Substitutions in an antibody Fv against a Bacillota PAS domain-containing protein

The starting design is an antibody Fv that sits across a mostly helical, glutamate-rich face of a PAS domain-containing protein from Bacillota.

Target sequence: MSDTEYFDFFKGIVDSEEGPIVICNLDYRIVYANPAANTYYSTVSPLEGKLLESLMDEEMMSKVVMSVEWFKEDKKNNKVYALHDSKHNVDMYILAIRKHNEKLIGFYGRREDRNPDRGRQFDLD

Starting design: VH: QVQLQESGPGLVKPSETLSLTCTVSGFSVSDAVWHWVRQAPGKGLEWLGVITKEGDTYYNTPFTSRLTISVDTSKNQFSLKLSSVTAADTAVYYCARGTRMYIDHWGQGTLVTVSS VL: EIVLTQSPDFQSVTPKEKVTITCRASQSVYLLLHWYQQKPDQSPKLLIKHADELISGIPSRFSGSGSGTDFTLTINSLEAEDAATYYCQQRLYNRMTFGQGTKLEIK

Computed backbone of the complex, before any changes:
Amino acid sequence: MSDTEYFDFFKGIVDSEEGPIVICNLDYRIVYANPAANTYYSTVSPLEGKLLESLMDEEMMSKVVMSVEWFKEDKKNNKVYALHDSKHNVDMYILAIRKHNEKLIGFYGRREDRNPDRGRQFDLD
Amino acid sequence: QVQLQESGPGLVKPSETLSLTCTVSGFSVSDAVWHWVRQAPGKGLEWLGVITKEGDTYYNTPFTSRLTISVDTSKNQFSLKLSSVTAADTAVYYCARGTRMYIDHWGQGTLVTVSS
Amino acid sequence: EIVLTQSPDFQSVTPKEKVTITCRASQSVYLLLHWYQQKPDQSPKLLIKHADELISGIPSRFSGSGSGTDFTLTINSLEAEDAATYYCQQRLYNRMTFGQGTKLEIK
């Protein structure tokens, strides 16, 4: 499988996620945002190339900076529980991106919807 | 109950190496992030550098070529070496405990004078 | 480099009055701004971390506020023992920097 085919596969997985995913380098610049993220932050879209602070308030940016510094302390430090949004019942996480499981190269934000899915699980059987 | 005590020569000649040791009591040197900060007479605080629990060092830009911070776990100490000193390096030198973001405990400070 | 500029450099103050010291950063440091007190001939002491979090053991007359580039240290009802030099500090990215200091003296 070529590098272009791998890229298309992994990008497709990220783009298929219903929740916003925002990927940043260590200068806190957005290098990629999936379609859900550009919809969620539509007032400042397109997101790619912007500083993360254009999306986040100063409290959240402080948590992001502290999380990245914590990732720099130890290669085992890879995930921070940043916020619970009680209005939407969503948890937000900040996660490290590492090259070869060691060198920190960036980070990303991801949300977990904690609401039960009431949809058609029976149709998948 | 943590105590930090700086020690070393109070007088250093120009072009020589300034060498200081911080002795840590009541706390393991392996369990924190350690800073050096100096204060020239009548001036403000100037951060020199830090050593992390993993032994990585980060130095303030003007000092990257002259500064070495190290840890001796067997003596529960950490140290500073500043090479090629001039009169501009005359200051009170503080060792300090903290995080990578701020300092929560300071030593007493020791005056080092650089004079020919 | 992020430059922190304090104001005023010096202030002569009366006991029991409210005192305000400001710190301005050359670029946003979000909430990652900390305050220290240095009494004459003493080491600095941490007063406030993360803009407004008072350190355990520090009197409640001290408070901090602000975010981004503009921060304030307030002493509500000054006491004689508060005569000192006050410094703000940040360490966004890799370099720790301090403000130039604000010296408070008692009238």
């Amino acid at each position: 499988m070529s590098d272009t085919e791998y890229f298309d596969f992994f990008k497709g997985i990220v783009d298929s996620e219903e929740g916003p995913i925002v990927i940043c380098n260590l200068d806190y610049r957005i290098v990629y945002a999936n379609p859900a993220a550009n919809t969620y932050y539509s007032t400042v879209s397109p997101l790619e190339g912007k500083l993360l602070e254009s999306l986040m308030d100063e409290e959240m940016m402080s948590k992001v900076v502290m999380s990245v510094e914590w990732f720099k302390e130890d290669k085992k430090n890879n995930k921070v529980y940043a916020l619970h949004d009680s209005k939407h019942n969503v948890d937000m996480y900040i996660l490290a991106i590492r090259k070869h499981n060691e060198k920190l190269i960036g980070f990303y934000g991801r949300r977990e919807d904690r609401n039960p899915d009431r949809g058609r699980q029976f149709d998948l059987d | 109950q943590v105590q930090l005590q700086e020690s070393g020569p109070g007088l250093v000649k120009p072009s020589e190496t300034l060498s200081l040791t911080c002795t840590v009591s009541g706390f393991s040197v392996s369990d924190a992030v350690w800073h050096w900060v100096r204060q020239a007479p009548g001036k403000g605080l100037e951060w020199l550098g830090v050593i992390t629990k993993e032994g990585d060092t980060y130095y303030n830009t003007p000092f990257t070529s002259r500064l070495t911070i190290s840890v001796d776990t067997s003596k529960n100490q950490f140290s500073l070496k500043l090479s090629s000193v001039t009169a501009a390096d005359t200051a009170v030198y503080y060792c300090a405990r903290g995080t990578r973001m701020y300092i929560d405990h300071w030593g007493q400070g020791t005056l080092v004078t650089v004079s020919s | 480099e992020i430059v922190l500029t304090q104001s005023p450099d010096f202030q002569s103050v009366t006991p029991k009055e409210k005192v305000t010291i400001t710190c301005r950063a050359s670029q946003s440091v979000y909430l990652l701004l900390h305050w220290y007190q240095q009494k004459p001939d003493q080491s600095p002491k941490l007063l406030i971390k993360h803009a407004d979090e008072l350190i355990s053991g520090i009197p409640s007359r001290f408070s901090g506020s602000g975010s981004g580039t503009d921060f304030t240290l307030t002493i509500n009802s000054l006491e004689a023992e508060d005569a000192a030099t006050y410094y703000c500090q940040q360490r966004l990215y890799n370099r720790m920097t301090f403000g130039q200091g604000t010296k408070l003296e008692i009238k």

Residues are numbered sequentially along each chain, not by an antibody scheme. Light-chain Tyr30, Leu31 and Leu32 cover the target helix between Glu58 and Met66. Further along, light-chain Arg91 and heavy-chain Arg100 form salt bridges with target Glu69, and CDR-H2 lies near the loop that follows the helix. Every structure and outcome here is a computed view of the interface, not a laboratory measurement. Each step makes a substitution in the reference, meaning the best design so far.

1. Light-chain Leu31Lys replaces a CDR-L1 leucine that rests against target Glu59 and hydrogen-bonds through its backbone to target Ser62. The variant's predicted affinity decreases, and the start remains the reference. The complex cannot be modelled reliably, so there are no contacts to explain the loss.

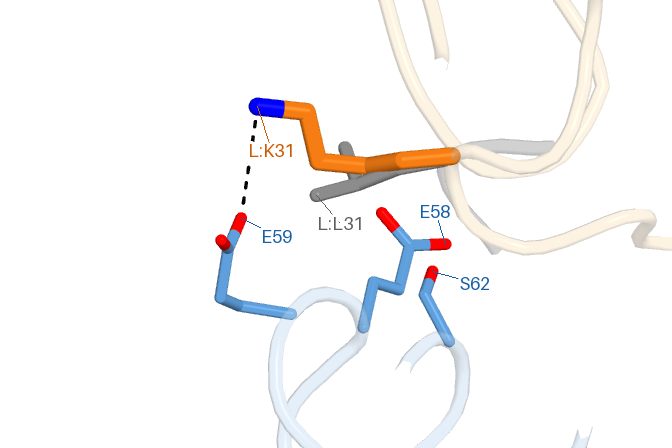
Light-chain Leu31Lys, with the old side chain in gray, the new one in orange, and target Glu58, Glu59 and Ser62 in blue. Dashes in these pictures mark polar contacts in a single prediction; only those that persist from model to model count as bonds in the text.

2. Light-chain Leu32Val shortens a side chain lying on target Ser62, Val65 and Met66. Against the reference it is predicted to lose on binding, so leucine stays. Valine may be too short for this largely hydrophobic patch, but the pose is too uncertain to tell.

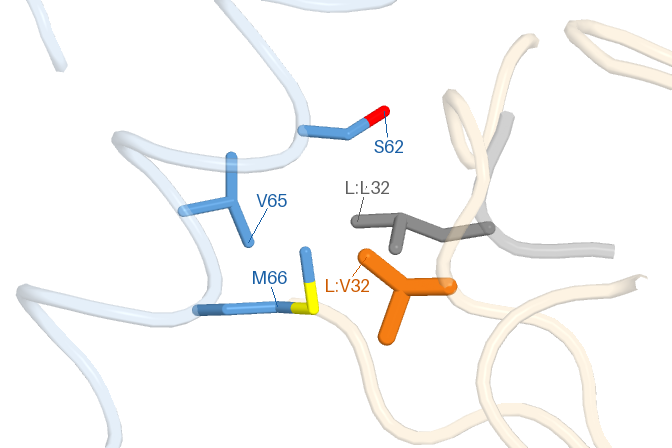
Light-chain Leu32Val beside target Ser62, Val65 and Met66.

3. Heavy-chain Glu54Asp trims a methylene from a CDR-H2 acid that sits near the like charge of target Asp74. With this substitution, the target is expected to find the Fv a far tighter partner, and the variant becomes the reference. Asp54 fits against target Asp74 and Lys75 and hydrogen-bonds to the Lys75 backbone. Heavy-chain Thr52 now meets target Glu73, while heavy-chain Lys53 makes a backbone-to-backbone hydrogen bond with that glutamate and touches Asp74. Light-chain Tyr30 gives up its packing against target Glu53. The like charges remain close, so the gain probably comes from fit, with the shorter acid letting CDR-H2 settle onto the target.

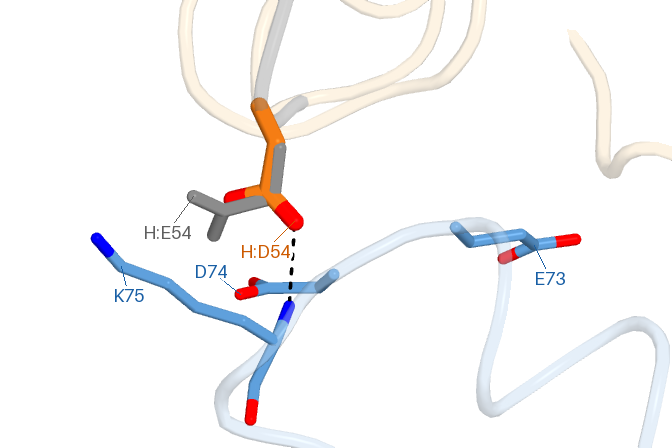
Heavy-chain Glu54Asp with target Glu73, Asp74 and Lys75, the old binder superposed on the new pose.

4. Heavy-chain Asp54Tyr puts an aromatic ring in place of the aspartate contacting target Asp74 and Lys75. Computed affinity falls, and aspartate is kept. Tyrosine touches Lys75 and pairs its backbone with that of target Glu73, but lacks the Asp74 contact and the bond to the Lys75 backbone. That close fit seems worth more than relief from charge repulsion.

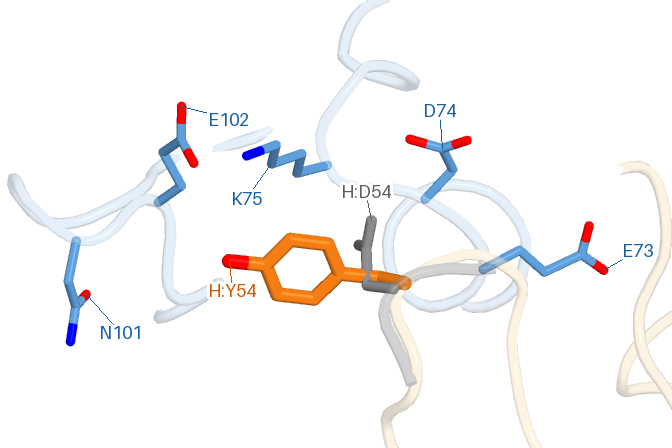
Heavy-chain Asp54Tyr among target Glu73, Asp74, Lys75, Asn101 and Glu102.

5. Light-chain Leu31Lys returns, now alongside heavy-chain Asp54, replacing a leucine that touches target Glu59 and Ser62. It likely ties with the reference on predicted binding and is not carried forward. Lysine forms a salt bridge with Glu59 and keeps the backbone bond to Ser62, while light-chain Ser28 gains a hydrogen bond to target Glu58. These polar contacts may only repay the lost packing. The contrast with step 1 suggests that a better-seated heavy chain makes the lysine tolerable.

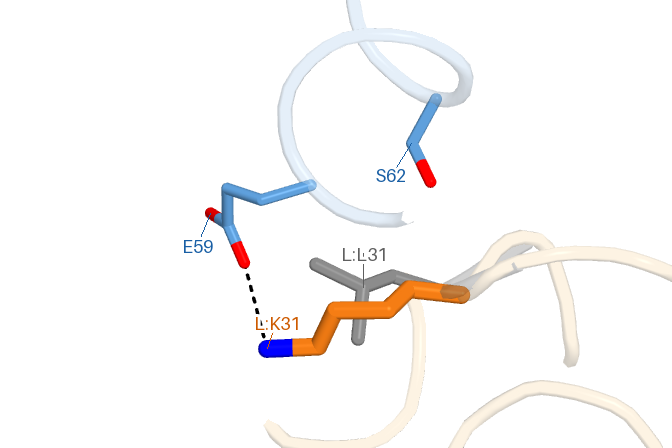
Light-chain Leu31Lys next to target Glu59 and Ser62.

6. Heavy-chain Thr52His enlarges a CDR-H2 residue that leans on target Glu73. The target is predicted to find this Fv a looser partner, so the reference stands. Histidine contacts target Lys72 and Glu73 and hydrogen-bonds to the Lys72 backbone. However, heavy-chain Asp54 stops packing against target Lys75, and heavy-chain Arg100 loses its backbone bond to Glu73. The ring appears to make its contacts at its neighbours' expense.

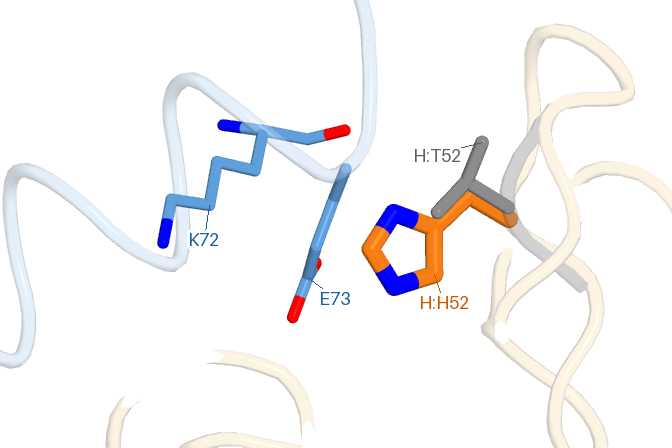
Heavy-chain Thr52His with target Lys72 and Glu73.

7. Light-chain Leu31Phe offers a larger hydrophobe where leucine meets target Glu59 and Ser62. Modelled affinity decreases, and leucine is retained. Phenylalanine preserves those contacts and also reaches target Glu58, so the contacts alone do not account for the result.

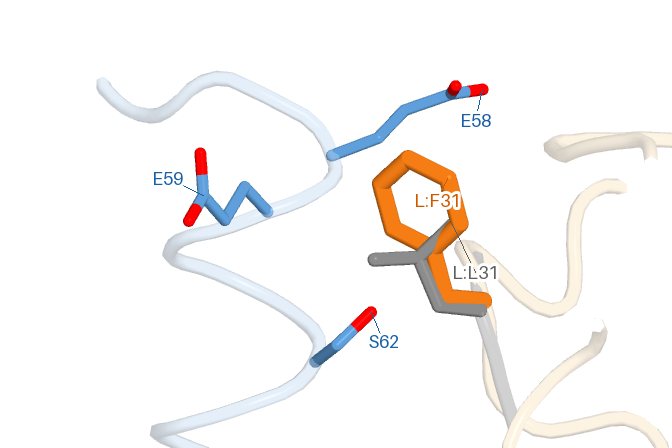
Light-chain Leu31Phe beside target Glu58, Glu59 and Ser62.

8. Heavy-chain Val33Tyr replaces a small CDR-H1 side chain touching target Glu73. Against the reference it loses heavily on predicted binding and is set aside. Tyrosine hydrogen-bonds to Glu73, but heavy-chain Thr52 and Lys53 lose their hold on target Glu73 and Asp74. Its bulk probably props CDR-H2 away from the end of the helix.

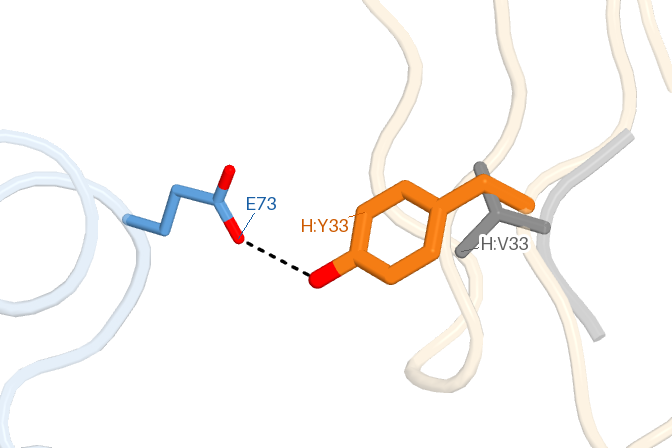
Heavy-chain Val33Tyr with target Glu73, the old binder overlaid on the new pose.

9. Heavy-chain Met101Leu changes a CDR-H3 residue lying against target Met66 and Glu69. The target is expected to find this variant a tighter partner, and it becomes the reference. Leucine touches the same residues, leaving the cause open. A branched, less flexible side chain may simply fill the space at a lower entropic cost.

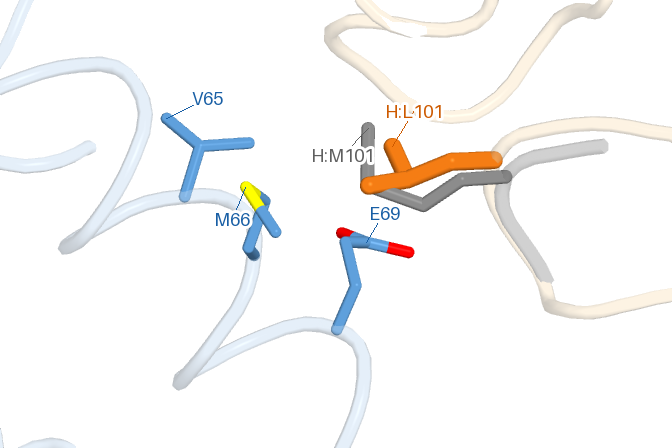
Heavy-chain Met101Leu near target Val65, Met66 and Glu69.

10. Heavy-chain Asp54Trp exchanges the aspartate nestled against target Asp74 and Lys75 for an indole. Predicted affinity drops, leaving the reference unchanged. Tryptophan retains only the packing against Lys75, without the hydrogen bond to its backbone. As with glutamate and tyrosine, a larger side chain seems a poorer match for this loop.

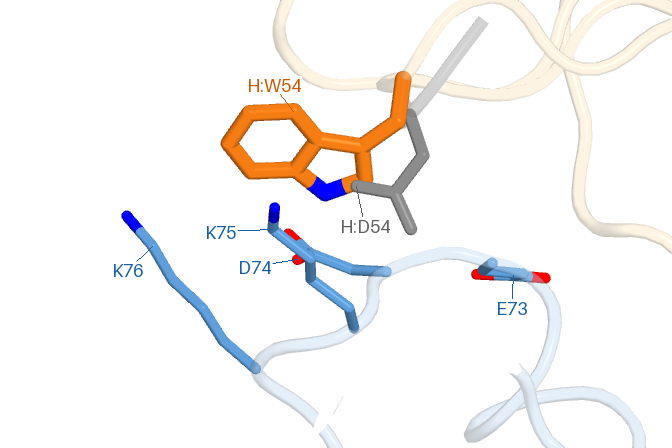
Heavy-chain Asp54Trp with target Glu73, Asp74, Lys75 and Lys76.

11. Heavy-chain Arg100Tyr removes a CDR-H3 arginine that runs along target Glu69, Lys72 and Glu73, pairing with Glu69 but approaching the positive charge of Lys72. It is predicted to lose to the reference by a wide margin and is dropped. Tyrosine keeps the backbone bond to Glu73 but trades the salt bridge and the original packing for contact with target Trp70. Light-chain Asn94 gains a hydrogen bond to target Lys72. A rigid ring presumably cannot follow the arginine's path.

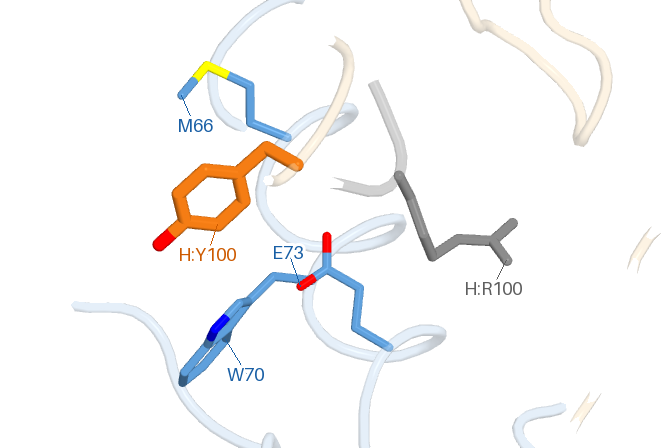
Heavy-chain Arg100Tyr with target Met66, Trp70 and Glu73, the old binder superposed on the new pose.

12. Light-chain Leu92Arg puts a charge where a CDR-L3 leucine touches target Val65. In the prediction, the target finds the Fv an essentially unchanged partner, and leucine stays. Arginine leaves Val65 for a salt bridge with target Glu53, while light-chain Tyr93 loses contact with target Tyr28. The new ion pair and the lost packing appear to cancel.

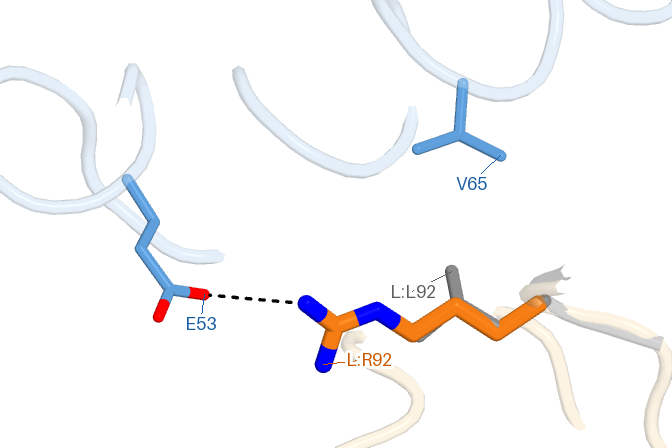
Light-chain Leu92Arg with target Glu53 and Val65.

13. Heavy-chain Arg100Met puts a neutral, flexible chain in place of the arginine spanning target Glu69, Lys72 and Glu73. Computed affinity increases, and this variant becomes the reference. Methionine gives up the salt bridge but preserves the packing and the backbone bond to Glu73. It probably benefits from covering the same surface without repelling Lys72. Light-chain Asn94 again bonds to that lysine, although step 11 suggests this bond is not enough by itself.

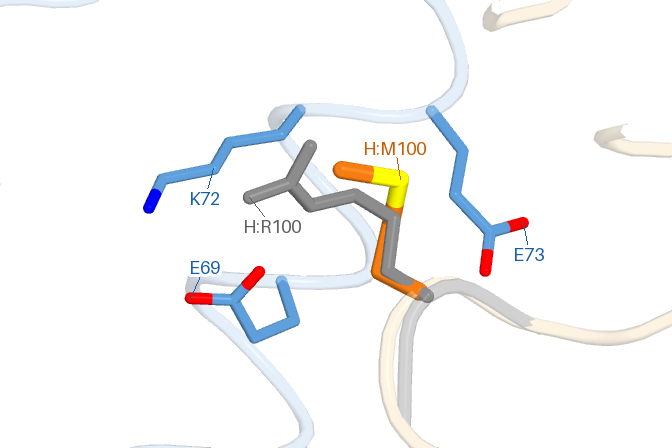
Heavy-chain Arg100Met alongside target Glu69, Lys72 and Glu73.

14. Heavy-chain Tyr58Asp introduces an acid where a CDR-H2 tyrosine only grazes target Lys72. It likely ties with the reference on modelled binding and is not adopted. Aspartate makes no consistent contact with the target, which suggests that the ring contributes little.

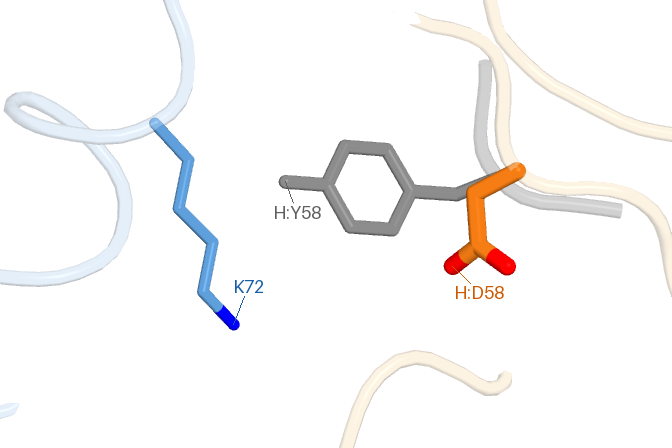
Heavy-chain Tyr58Asp and target Lys72.

15. Heavy-chain Thr52Phe places a phenyl ring where threonine meets target Glu73. The target is expected to find this Fv a far looser partner, so threonine remains. Phenylalanine contacts target Lys72 and Glu73, but heavy-chain Asp54 parts from target Asp74 and loses its bond to the target Lys75 backbone. As with histidine, bulk here seems to unseat the neighbouring aspartate.

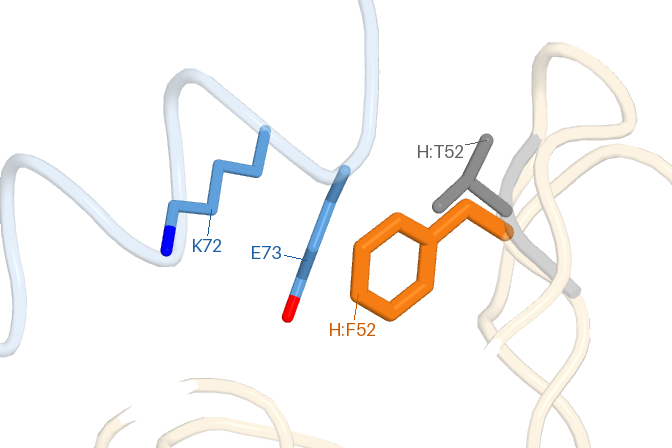
Heavy-chain Thr52Phe beside target Lys72 and Glu73.

16. Heavy-chain Tyr58Glu puts a longer acid at the position that skims target Lys72. Predicted affinity is roughly maintained, and the reference keeps tyrosine. Glutamate also only brushes the lysine, and light-chain Arg91 now lies near that like charge. Without a salt bridge from either acid, the position looks peripheral.

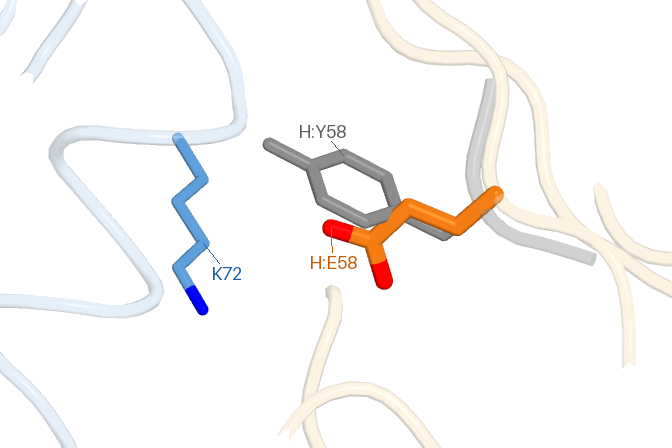
Heavy-chain Tyr58Glu and target Lys72.

17. Heavy-chain Met100Glu swaps the methionine covering target Glu69, Lys72 and Glu73 for an acid of similar length. Against the reference it loses badly on predicted binding, and methionine stays. Glutamate still touches Lys72 but sits close to the negative charge of Glu69. Its contacts with target Glu73 disappear, as do those of heavy-chain Val33, Thr52 and Lys53. Repulsion probably displaces this part of the heavy chain.

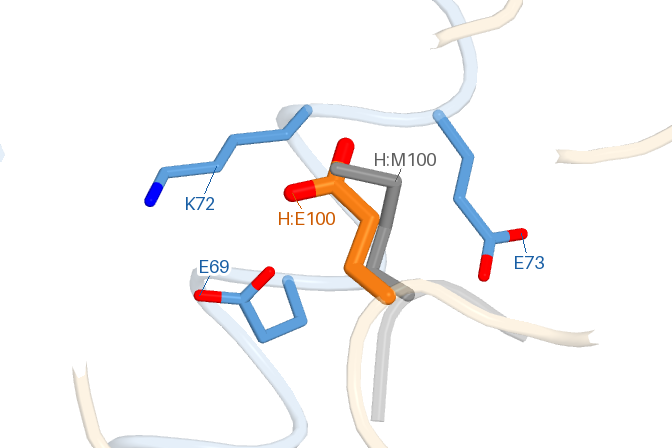
Heavy-chain Met100Glu with target Glu69, Lys72 and Glu73.

The best design of the series is that of step 13, heavy-chain Glu54Asp + Arg100Met + Met101Leu. It is predicted to bind far better than the start, and its interface is modelled with confidence.

Final design: VH: QVQLQESGPGLVKPSETLSLTCTVSGFSVSDAVWHWVRQAPGKGLEWLGVITKDGDTYYNTPFTSRLTISVDTSKNQFSLKLSSVTAADTAVYYCARGTMLYIDHWGQGTLVTVSS VL: EIVLTQSPDFQSVTPKEKVTITCRASQSVYLLLHWYQQKPDQSPKLLIKHADELISGIPSRFSGSGSGTDFTLTINSLEAEDAATYYCQQRLYNRMTFGQGTKLEIK

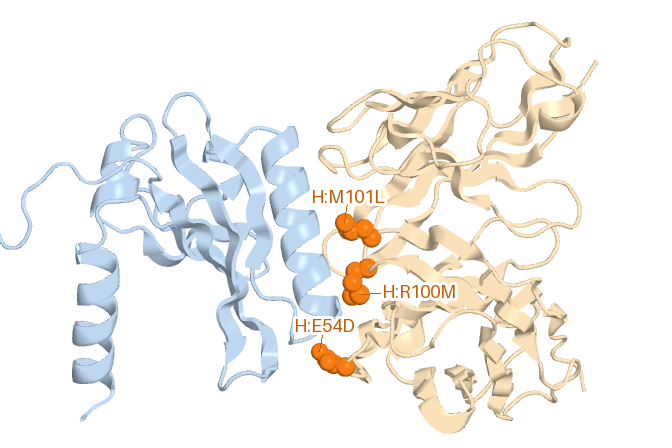
The whole final complex, with the target in pale blue, the binder in pale orange, and the side chains that differ from the start as orange spheres.

The predictions favor a binder that covers the target helix with aliphatic side chains and fits closely around its end. On the light chain, that means Leu31 and Leu32 over target Glu59 to Met66. Light-chain Tyr30 and the salt bridge from light-chain Arg91 to target Glu69 also persist, though neither is varied. On the heavy chain, it means compact Val33 and Thr52 against target Glu73, a short Asp54 bonding to the target Lys75 backbone, and neutral Met100 and Leu101 along the helix.

The things to avoid are rings at heavy-chain 33, 52, 54 and 100 or light-chain 31, an acid at heavy-chain 100, and a shorter side chain at light-chain 32. Heavy-chain 58 tolerates either acid. Acidic as this target face is, added positive charges at light-chain 31 and 92 at best break even in predicted binding, so close packing and backbone hydrogen bonds deserve priority over extra salt bridges.